# Antibody Fv variants against a bacterial DUF2442 domain-containing protein

The target is a bacterial DUF2442 domain-containing protein: MNSLEVEARTRKVWFDEENLWLLLYDGRQLSVPLSFFPRLLHATAEQRANLTISGGGTGLHWDEIDEDISVRGLLLGYGDQTVDRKNQAATG

The starting Fv, numbered sequentially along its heavy (H:) and light (L:) chains, is: VH: EVTLKESGPALVKPTQTLTLTCTFSGFSLSTPGTRVGWIRQPPGKALEWLANINRTDGKDYNPSLKNRLTISKDTSKNQVVLTMTNMDPVDTATYYCAREYYNAFAVWGQGTMVTVSS VL: DIQMTQSPSSLSASVGDRVTITCLASEDIKSKLAWYQQKPGKAPKLLIYAASSLQSGVPSRFSGSGSGTDYTLTISSLQPEDFATYYCQQGGTTPWTFGGGTKVEIK

Predicted starting complex, target first:
Amino acid sequence: MNSLEVEARTRKVWFDEENLWLLLYDGRQLSVPLSFFPRLLHATAEQRANLTISGGGTGLHWDEIDEDISVRGLLLGYGDQTVDRKNQAATG
Amino acid sequence: EVTLKESGPALVKPTQTLTLTCTFSGFSLSTPGTRVGWIRQPPGKALEWLANINRTDGKDYNPSLKNRLTISKDTSKNQVVLTMTNMDPVDTATYYCAREYYNAFAVWGQGTMVTVSS
Amino acid sequence: DIQMTQSPSSLSASVGDRVTITCLASEDIKSKLAWYQQKPGKAPKLLIYAASSLQSGVPSRFSGSGSGTDYTLTISSLQPEDFATYYCQQGGTTPWTFGGGTKVEIK
């Protein structure tokens, strides 16, 4: 069984200058470059703090800027491959 | 003025499927940052969140009930529909729809009482 | 799921008293905490969101405070119309969960 077979649930999210950070309930930490998420990169601190965590931790949503991130997608490396398609369809 | 109203049957038999419609005015699900959610309250008991839906058709369900719940919307009619399968007498409650904003329920419908009995 | 422990379950107070109701979350909810008032036979009414933000149209005698896991609703001078049950609700992570309620009775 590898780490991708265990459902990843986000406990905590934070930002530094370059990265989005996740702490998962199983203790894993994940960092993702903000350059993969231009809407988050250019968002205000207030917009970044206005986060909804869905599915008990499997989805992250910034509804005011239409950014939706699947935690499984981050683990599989799907992040920035959707950057040219705004409106962030089904990442949550 | 924002208003929401629940409609559906007042009486349902065990095992039947409940369908509830929330009709709202004064806002649209096309507004960024807004969701519509469903909450129930058994007589004399605390509130229990059921589901919500956002403008991009993102859906979330209470995991204790997720196999029984389906939420959908019709943005042009300002309606959100909740379907709950396999009803049981323990599901007897007042069902509310509400506008969710900033992870809180800012405006509630009046509620509709649903009784499940044979 | 994040559990919300609300206390007390009931209280009695006189008009003019300062009333305090507390909610304890089982984990940090990042101040994503709401308070509701519910009168018998009525839908809940939002009082406070984001732990301390007063909802429009709510009297200033209601206030919220707290952070992390510990949150408080305060009524600075209880009025006869404040007879109701109060609920907290966390908005940190779904499922959204509510406290068990505090029934406030006016002596």
């Amino acid at each position: 069984m590898n780490s991708l077979e265990v459902e990843a649930r986000t406990r905590k999210v934070w930002f530094d200058e370059e990265n989005l950070w996740l702490l998962l309930y199983d203790g894993r930490q994940l960092s993702v470059p903000l350059s993969f998420f231009p809407r988050l990169l250019h968002a205000t601190a207030e917009q970044r703090a206005n986060l909804t965590i869905s599915g008990g931790g499997t989805g992250l949503h910034w509804d005011e800027i239409d950014e939706d991130i699947s935690v499984r997608g981050l683990l599989l490396g799907y992040g920035d491959q959707t950057v040219d398609r705004k409106n962030q369809a089904a990442t949550g | 003025e924002v208003t929401l109203k629940e409609s559906g049957p007042a009486l349902v038999k065990p095992t039947q499927t409940l369908t509830l419609t929330c009709t709202f005015s004064g806002f649209s699900l096309s507004t960024p940052g807004t969701r519509v959610g469903w909450i129930r309250q058994p007589p004399g008991k605390a509130l229990e969140w059921l589901a919500n839906i956002n403008r991009t058709d993102g859906k979330d369900y209470n995991p204790s009930l997720k196999n029984r719940l389906t939420i959908s919307k019709d943005t042009s009619k300002n309606q959100v529909v909740l379907t709950m399968t396999n009803m049981d007498p323990v599901d007897t409650a007042t069902y509310y729809c509400a506008r969710e904003y900033y992870n809180a329920f800012a405006v509630w419908g009046q509620g509709t009482m649903v009784t499940v009995s044979s | 799921d994040i559990q919300m422990t609300q206390s007390p379950s009931s209280l009695s107070a006189s008009v003019g008293d300062r009333v305090t109701i507390t909610c304890l979350a089982s984990e940090d909810i990042k101040s994503k905490l709401a308070w509701y008032q519910q009168k018998p036979g009525k839908a809940p009414k939002l009082l406070i969101y984001a732990a301390s933000s007063l909802q429009s149209g709510v009297p200033s005698r209601f206030s919220g405070s707290g952070s992390g896991t510990d949150y408080t609703l305060t009524i600075s001078s209880l009025q006869p119309e404040d007879f109701a049950t109060y609920y907290c609700q966390q908005g940190g992570t779904t499922p959204w969960t509510f406290g068990g309620g505090t029934k406030v009775e006016i002596k």

All structures and outcomes described here come from computation rather than from experimental measurement.

## L:G92Y

The mutation L:G92Y replaces a CDR-L3 glycine that only grazes target Ile53. Introduced into this binder, it is a predicted improvement for binding and is carried forward. L:Tyr92 rests against target Lys12 and Ile53, hydrogen-bonds to the Val13 backbone, and pairs its own backbone with that of Ile53. The ring probably covers strand surface that glycine leaves bare.

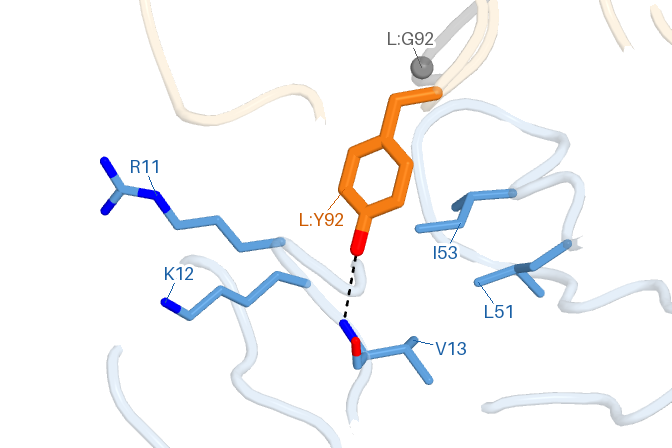
L:G92Y beside target Lys12, Val13 and Ile53, with the old residue in gray, the new side chain in orange and target residues in blue. The close-ups each come from a single predicted structure, whose polar contacts are dashed; some don't hold up in repeat predictions, and the text doesn't count them.

## L:T93S

Next along the loop, L:T93S removes a methyl group from a threonine lying against target Ile53 and Gly56. Predicted binding strength seems lower than for the best design so far. Serine keeps the Ile53 contact but loses Gly56, suggesting that it is too small to fill this space.

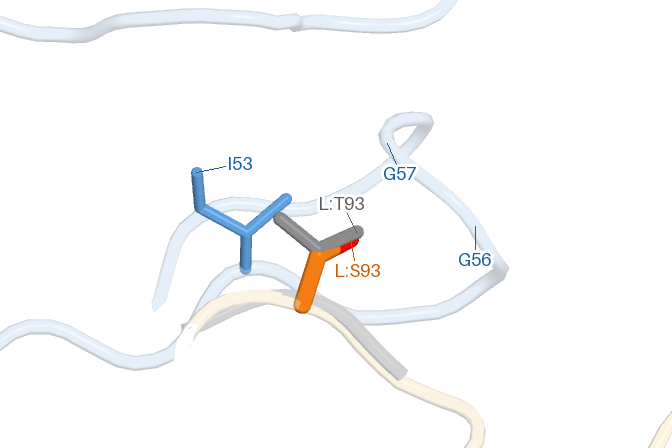
L:T93S near target Ile53, Gly56 and Gly57.

## H:D60K

In CDR-H2, H:D60K reverses the charge of an aspartate that touches target Ser54 and hydrogen-bonds to the Gly55 backbone. The mutant is expected to bind far less avidly than the best design so far. No reliable binding pose emerges, so the cause is uncertain; lysine's length or its charge could be responsible.

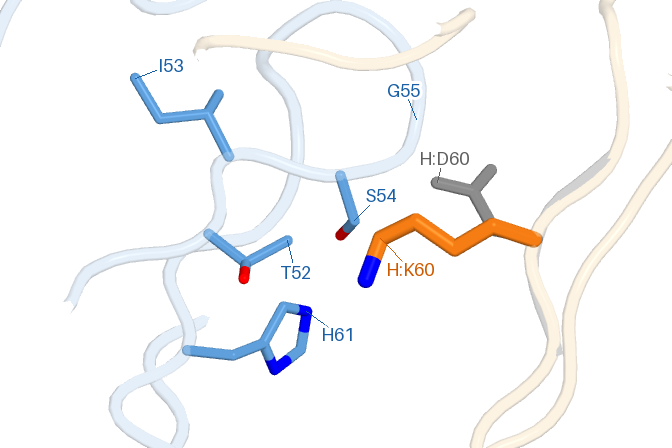
H:D60K overlaid on the earlier pose, near target Ser54, Gly55 and His61.

## H:Y102T and L:E27I

This variant combines H:Y102T with L:E27I. H:Tyr102 lies against target Asn50, while L:Glu27 forms a salt bridge with target Arg11 and both touches and hydrogen-bonds to Tyr25. Modelled binding is weaker than that of the best design so far.

H:Thr102 has no stable contact, and L:Ile27 only brushes target Tyr25. The L:Tyr92 hydrogen bond moves from the backbone of target Val13 to that of Arg11, and L:Lys30 comes near the likewise positive target Lys12. Either mutation could account for the decline.

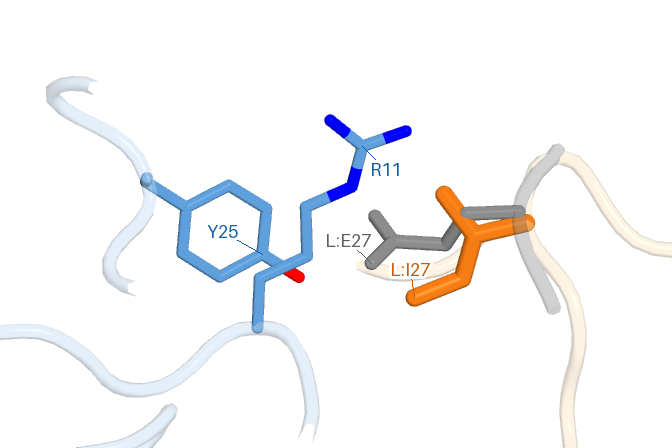
L:E27I beside target Arg11 and Tyr25.

## H:R55E

H:Arg55, in CDR-H2, rests against target Asp66 and forms a salt bridge with it. Reversing its charge through H:R55E is a large predicted setback for binding. The variant cannot be placed on the target with confidence, plausibly because an attraction to Asp66 has become a repulsion.

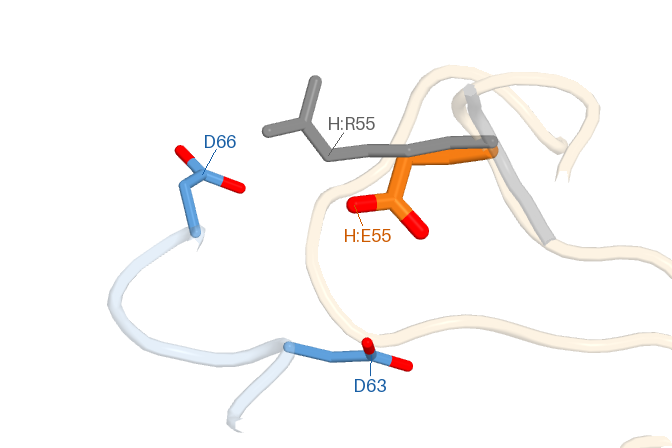
H:R55E overlaid on the earlier pose, facing target Asp63 and Asp66.

## H:D60Q

With H:D60Q, a neutral amide replaces the aspartate that contacts target Ser54 and Gly55. Computed binding strength seems far lower than for the best design so far, and no dependable pose is found. Since glutamine and lysine both fare badly, positive charge alone is an insufficient explanation. The position may need a short side chain, an acidic one, or both.

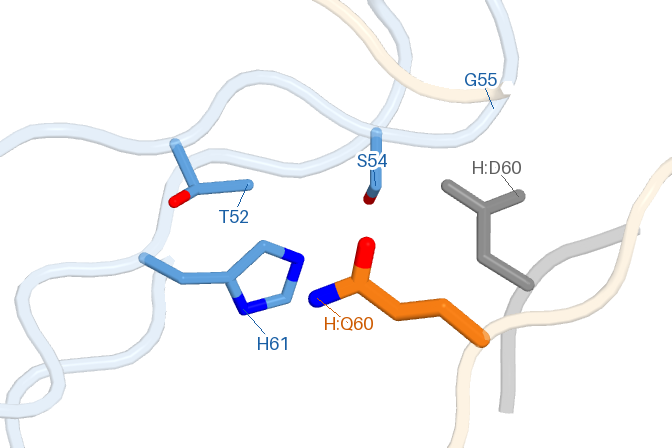
H:D60Q near target Thr52, Ser54, Gly55 and His61.

## H:R35Y

In CDR-H1, H:R35Y replaces an arginine that forms a salt bridge with target Asp63. The mutant is predicted to bind less avidly than the best design so far. Tyrosine makes only glancing contact with target Thr52 and His61. Target Asp63 gains a hydrogen bond from the H:Gly33 backbone, and a salt bridge and hydrogen bond from H:Arg55, but these apparently fail to replace the original charge pair.

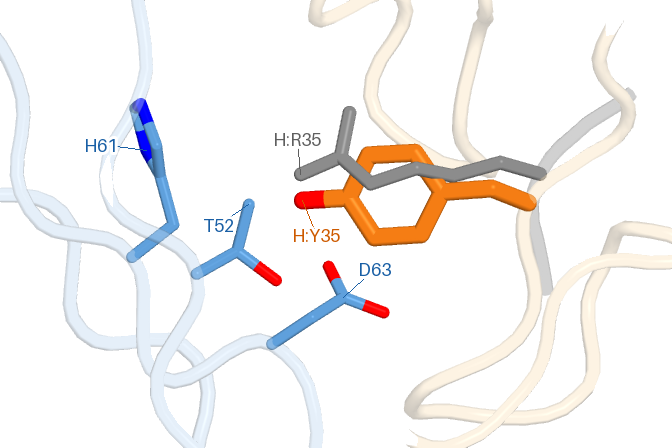
H:R35Y among target Thr52, His61 and Asp63.

## L:Y92L and L:T94V

Here L:Y92L accompanies L:T94V. L:Tyr92 engages target Lys12, Val13 and Ile53, while L:Thr94 touches Ser54 and hydrogen-bonds to the target backbone at Ile53, Gly55 and Gly56. The variant's predicted binding is weaker than that of the best design so far.

Both new residues keep their backbone bonds to target Ile53, and leucine still leans on it, but their other contacts disappear. H:Asp60 also releases target Ser54 and Gly55, and L:Thr93 releases Gly56. Losing the tyrosine is a plausible cost, although this variant does not separate the two mutations.

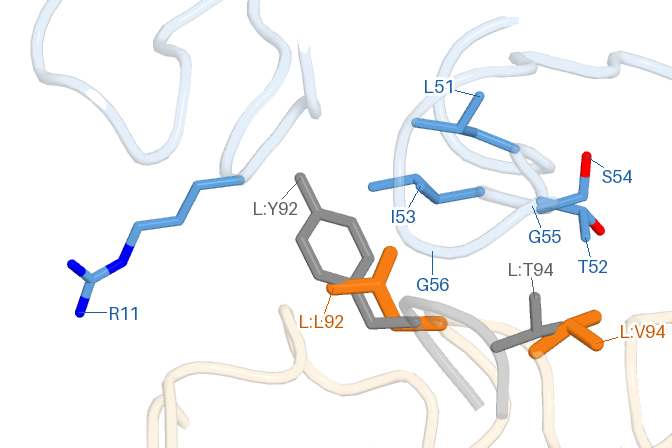
L:Y92L and L:T94V along target Leu51 to Gly56.

## L:T94L

The single mutation L:T94L puts leucine in place of the threonine that engages target Ile53 through Gly56. In this binder it is a computed improvement for binding, and it joins L:G92Y in the best design so far.

L:Leu94 keeps the backbone bond to target Ile53 and covers Thr52 as well as Ser54. Elsewhere, H:Tyr102 gains packing and a hydrogen bond with target Glu46, and L:Asp28 gains a salt bridge with target Lys12. These additions apparently outweigh the loss of the loop's contacts with target Gly55 and Gly56, and of those made by H:Asp60.

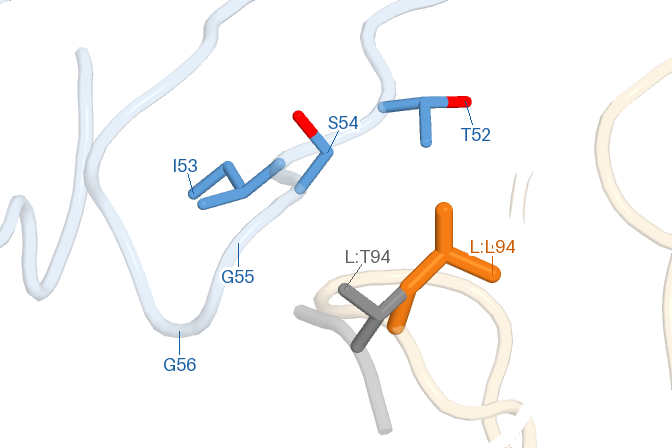
L:T94L against target Thr52, Ile53 and Ser54.

## L:T93H

L:Thr93 now rests only on target Ile53, and L:T93H gives this position an imidazole ring. Predicted binding strength seems far lower than for the best design so far. The variant has no trustworthy pose, so contacts cannot explain why histidine fares poorly in this sequence background.

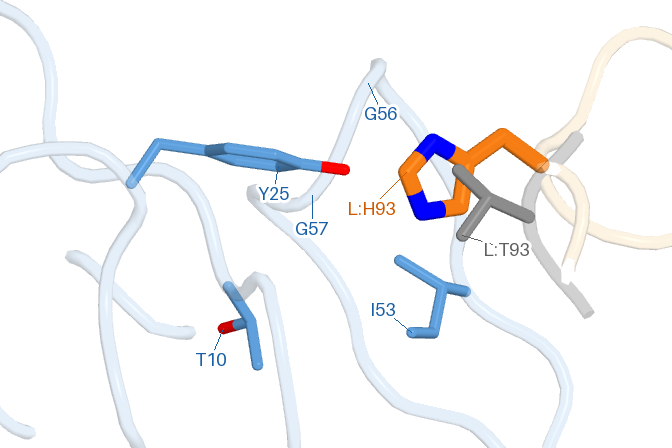
L:T93H near target Thr10, Tyr25 and Ile53.

## H:Y102K

In CDR-H3, H:Y102K removes a tyrosine that lies against target Glu46 and Asn50 and hydrogen-bonds to Glu46. The mutant is expected to bind much less avidly than the best design so far. The Fv adopts a different pose, in which lysine bonds to the backbone of target Asp63 and forms a salt bridge with Asp66. This new charge pair seems a poor substitute for the ring's contacts.

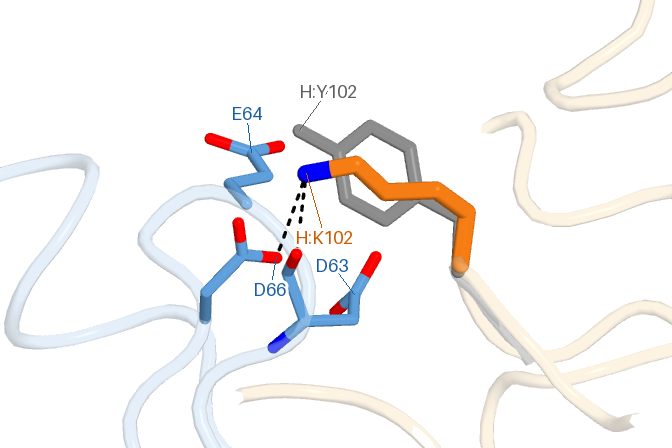
H:Y102K near target Asp63, Glu64 and Asp66, with the earlier binder overlaid on the new pose.

## L:Y92M

The mutation L:Y92M substitutes flexible methionine for the tyrosine that contacts target Lys12, Val13 and Ile53. Modelled binding is far weaker than that of the best design so far, and no pose is well supported. Methionine lacks both the flat ring and the hydroxyl, suggesting that hydrophobic bulk alone is insufficient here.

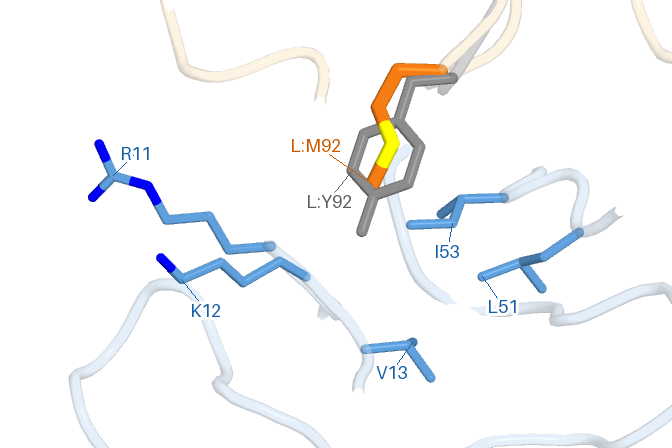
L:Y92M overlaid on the earlier pose, beside target Lys12, Val13 and Ile53.

## L:T93V

With L:T93V, the threonine lying against target Ile53 exchanges its hydroxyl for a methyl group. This is predicted to be a roughly neutral change for binding, and threonine is retained. Valine preserves the Ile53 contact, while H:Asn54 gains one with target Asp63. The threonine hydroxyl therefore appears to contribute little.

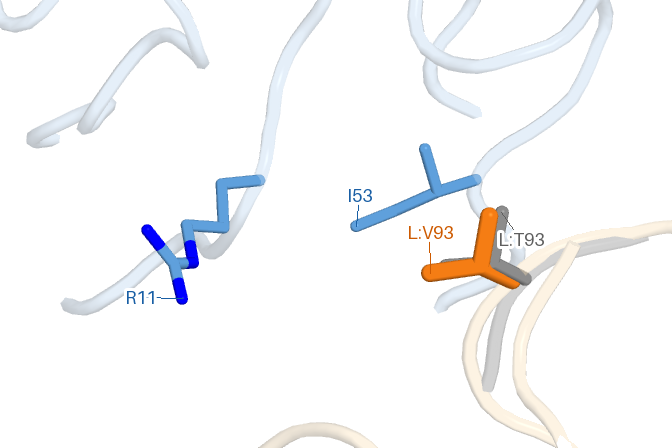
L:T93V beside target Arg11 and Ile53.

## L:Y92G

The reversion L:Y92G removes the side chain that engages target Lys12, Val13 and Ile53, now with L:Leu94 present. Computed binding strength seems far lower than for the best design so far. No reliable pose remains, which suggests that the leucine-bearing loop still depends on tyrosine as an anchor.

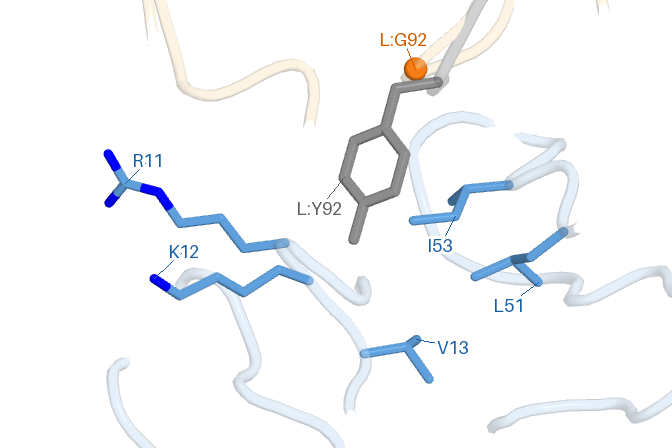
L:Y92G overlaid on the earlier pose, near target Lys12, Val13 and Ile53.

## L:K30D and L:T93H

This variant pairs L:K30D with L:T93H. L:Lys30, in CDR-L1, only skims target Val13 and Trp14, and L:Thr93 rests on target Ile53. The double mutant is predicted to bind far more avidly than the best design so far, and both mutations are carried forward.

L:His93 nestles against target Arg11, Tyr25 and Ile53 and hydrogen-bonds to the Arg11 backbone. L:Asp30 merely grazes target Lys12 and Val13, while L:Asp28 gains packing with target Lys12 and H:Asn54 with target Asp63. Because L:T93H alone fares badly, its benefit appears to depend on L:Asp30. Replacing a positive charge with a negative one near target Lys12 may let the light chain settle where histidine fits.

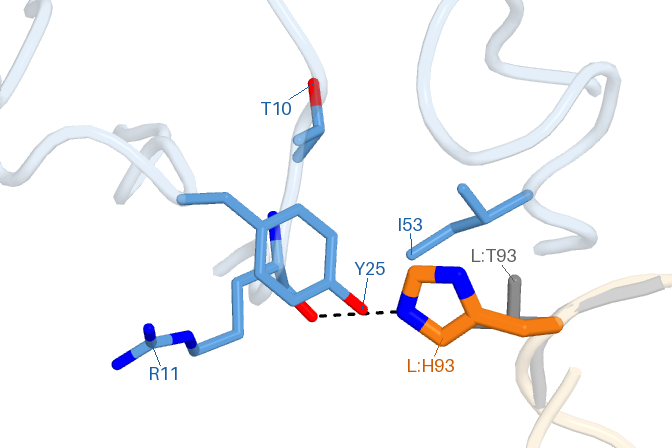
L:T93H in the double mutant, among target Arg11, Tyr25 and Ile53.

## L:H93T

The reversion L:H93T keeps L:Asp30 but removes the histidine contacting target Arg11, Tyr25 and Ile53. Predicted binding is far weaker than that of the best design so far. The pose shifts, and threonine reaches only Ile53. L:Asp28 loses target Lys12 and L:Lys32 loses target Ala49, although L:Tyr92 gains a bond to the Arg11 backbone. L:K30D alone thus seems unable to deliver the pair's benefit.

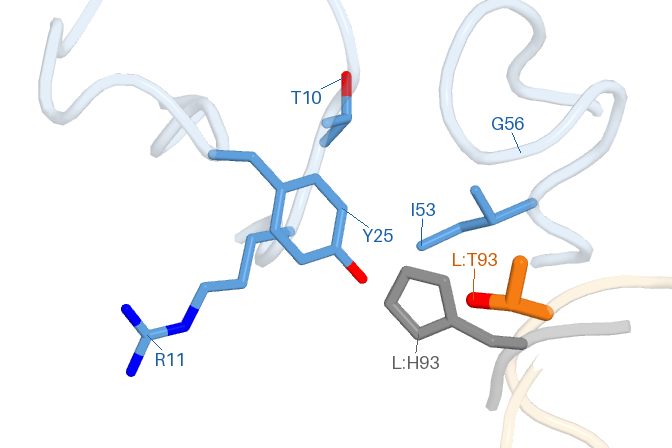
L:H93T near target Arg11, Tyr25 and Ile53.

## H:N103V and L:K32E

The mutations H:N103V and L:K32E alter two hydrogen-bonding residues. H:Asn103 bonds to target Thr52 and the Leu51 backbone, and L:Lys32 to the backbone of target Ala49. Introduced together, they are a large predicted setback for binding, leaving no credible pose. Valine's side chain cannot hydrogen-bond and glutamate cannot donate to a backbone carbonyl, so either or both could be responsible.

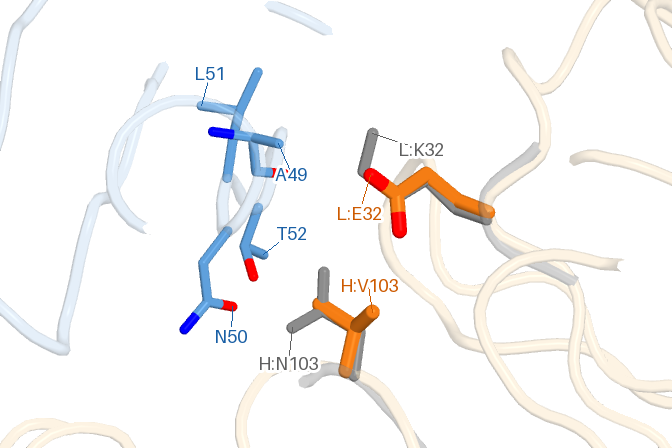
H:N103V and L:K32E overlaid on the earlier pose, along target Ala49 to Thr52.

## H:G33T and L:Y92N

Here H:G33T changes a glycine in faint contact with target Asp63 and Glu64, while L:Y92N replaces the tyrosine at target Lys12, Val13 and Ile53. Modelled binding strength seems far lower than for the best design so far.

H:Thr33 meets target Glu64 and L:Lys32 gains a bond to the target Leu51 backbone. However, L:Asn92 retains only the backbone bond to target Ile53, and L:Asp28 loses its packing with target Lys12. The result agrees with other replacements of L:Tyr92, though H:G33T may contribute.

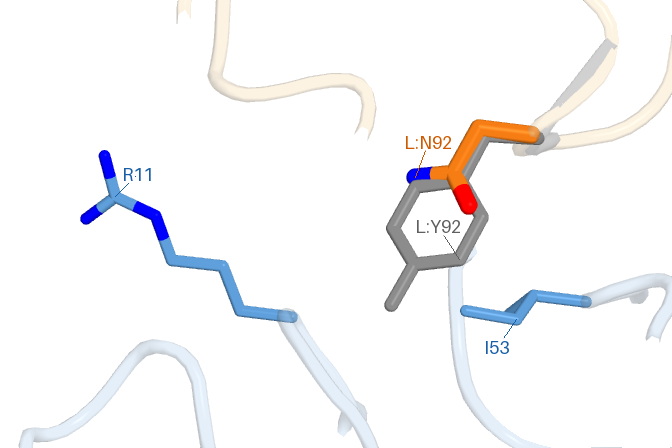
L:Y92N near target Arg11 and Ile53, with the earlier binder overlaid on the new pose.

## L:K30D, L:G92Y, L:T93H and L:T94L together

The best design overall carries these four mutations and is predicted to bind far more strongly than the starting Fv: VH: EVTLKESGPALVKPTQTLTLTCTFSGFSLSTPGTRVGWIRQPPGKALEWLANINRTDGKDYNPSLKNRLTISKDTSKNQVVLTMTNMDPVDTATYYCAREYYNAFAVWGQGTMVTVSS VL: DIQMTQSPSSLSASVGDRVTITCLASEDIDSKLAWYQQKPGKAPKLLIYAASSLQSGVPSRFSGSGSGTDYTLTISSLQPEDFATYYCQQGYHLPWTFGGGTKVEIK

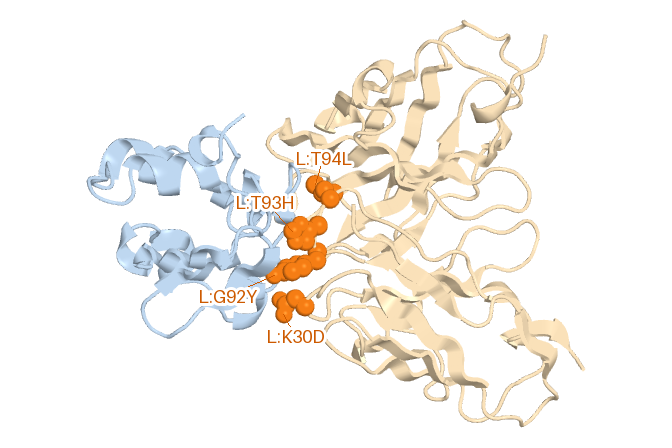
The final complex, with the target in pale blue, the binder in pale orange and the side chains from L:K30D, L:G92Y, L:T93H and L:T94L as orange spheres.

The predictions favor a CDR-L3 that pairs its backbone with target Ile53 and covers the surrounding strands with large side chains. L:Tyr92 supplies a ring and hydrogen bond at target Lys12 and Val13, and L:Leu94 provides nonpolar cover for target Thr52 and Ser54. L:His93 reaches target Arg11 and Tyr25, but is favored only alongside L:Asp30.

They also favor complementary charges, with acidic CDR-L1 residues near target Arg11 and Lys12, and H:Arg35 and H:Arg55 opposite target Asp63 and Asp66. Aromatic H:Tyr102 is best retained, as are the hydrogen-bonding H:Asn103 and L:Lys32, though these two are tested only jointly. The changes predicted to weaken binding, and so to avoid, include removing the ring at L:92 or H:102, shrinking L:93 to serine, replacing either arginine, and, at least with L:Thr94 present, exchanging H:Asp60 for a longer, nonacidic residue.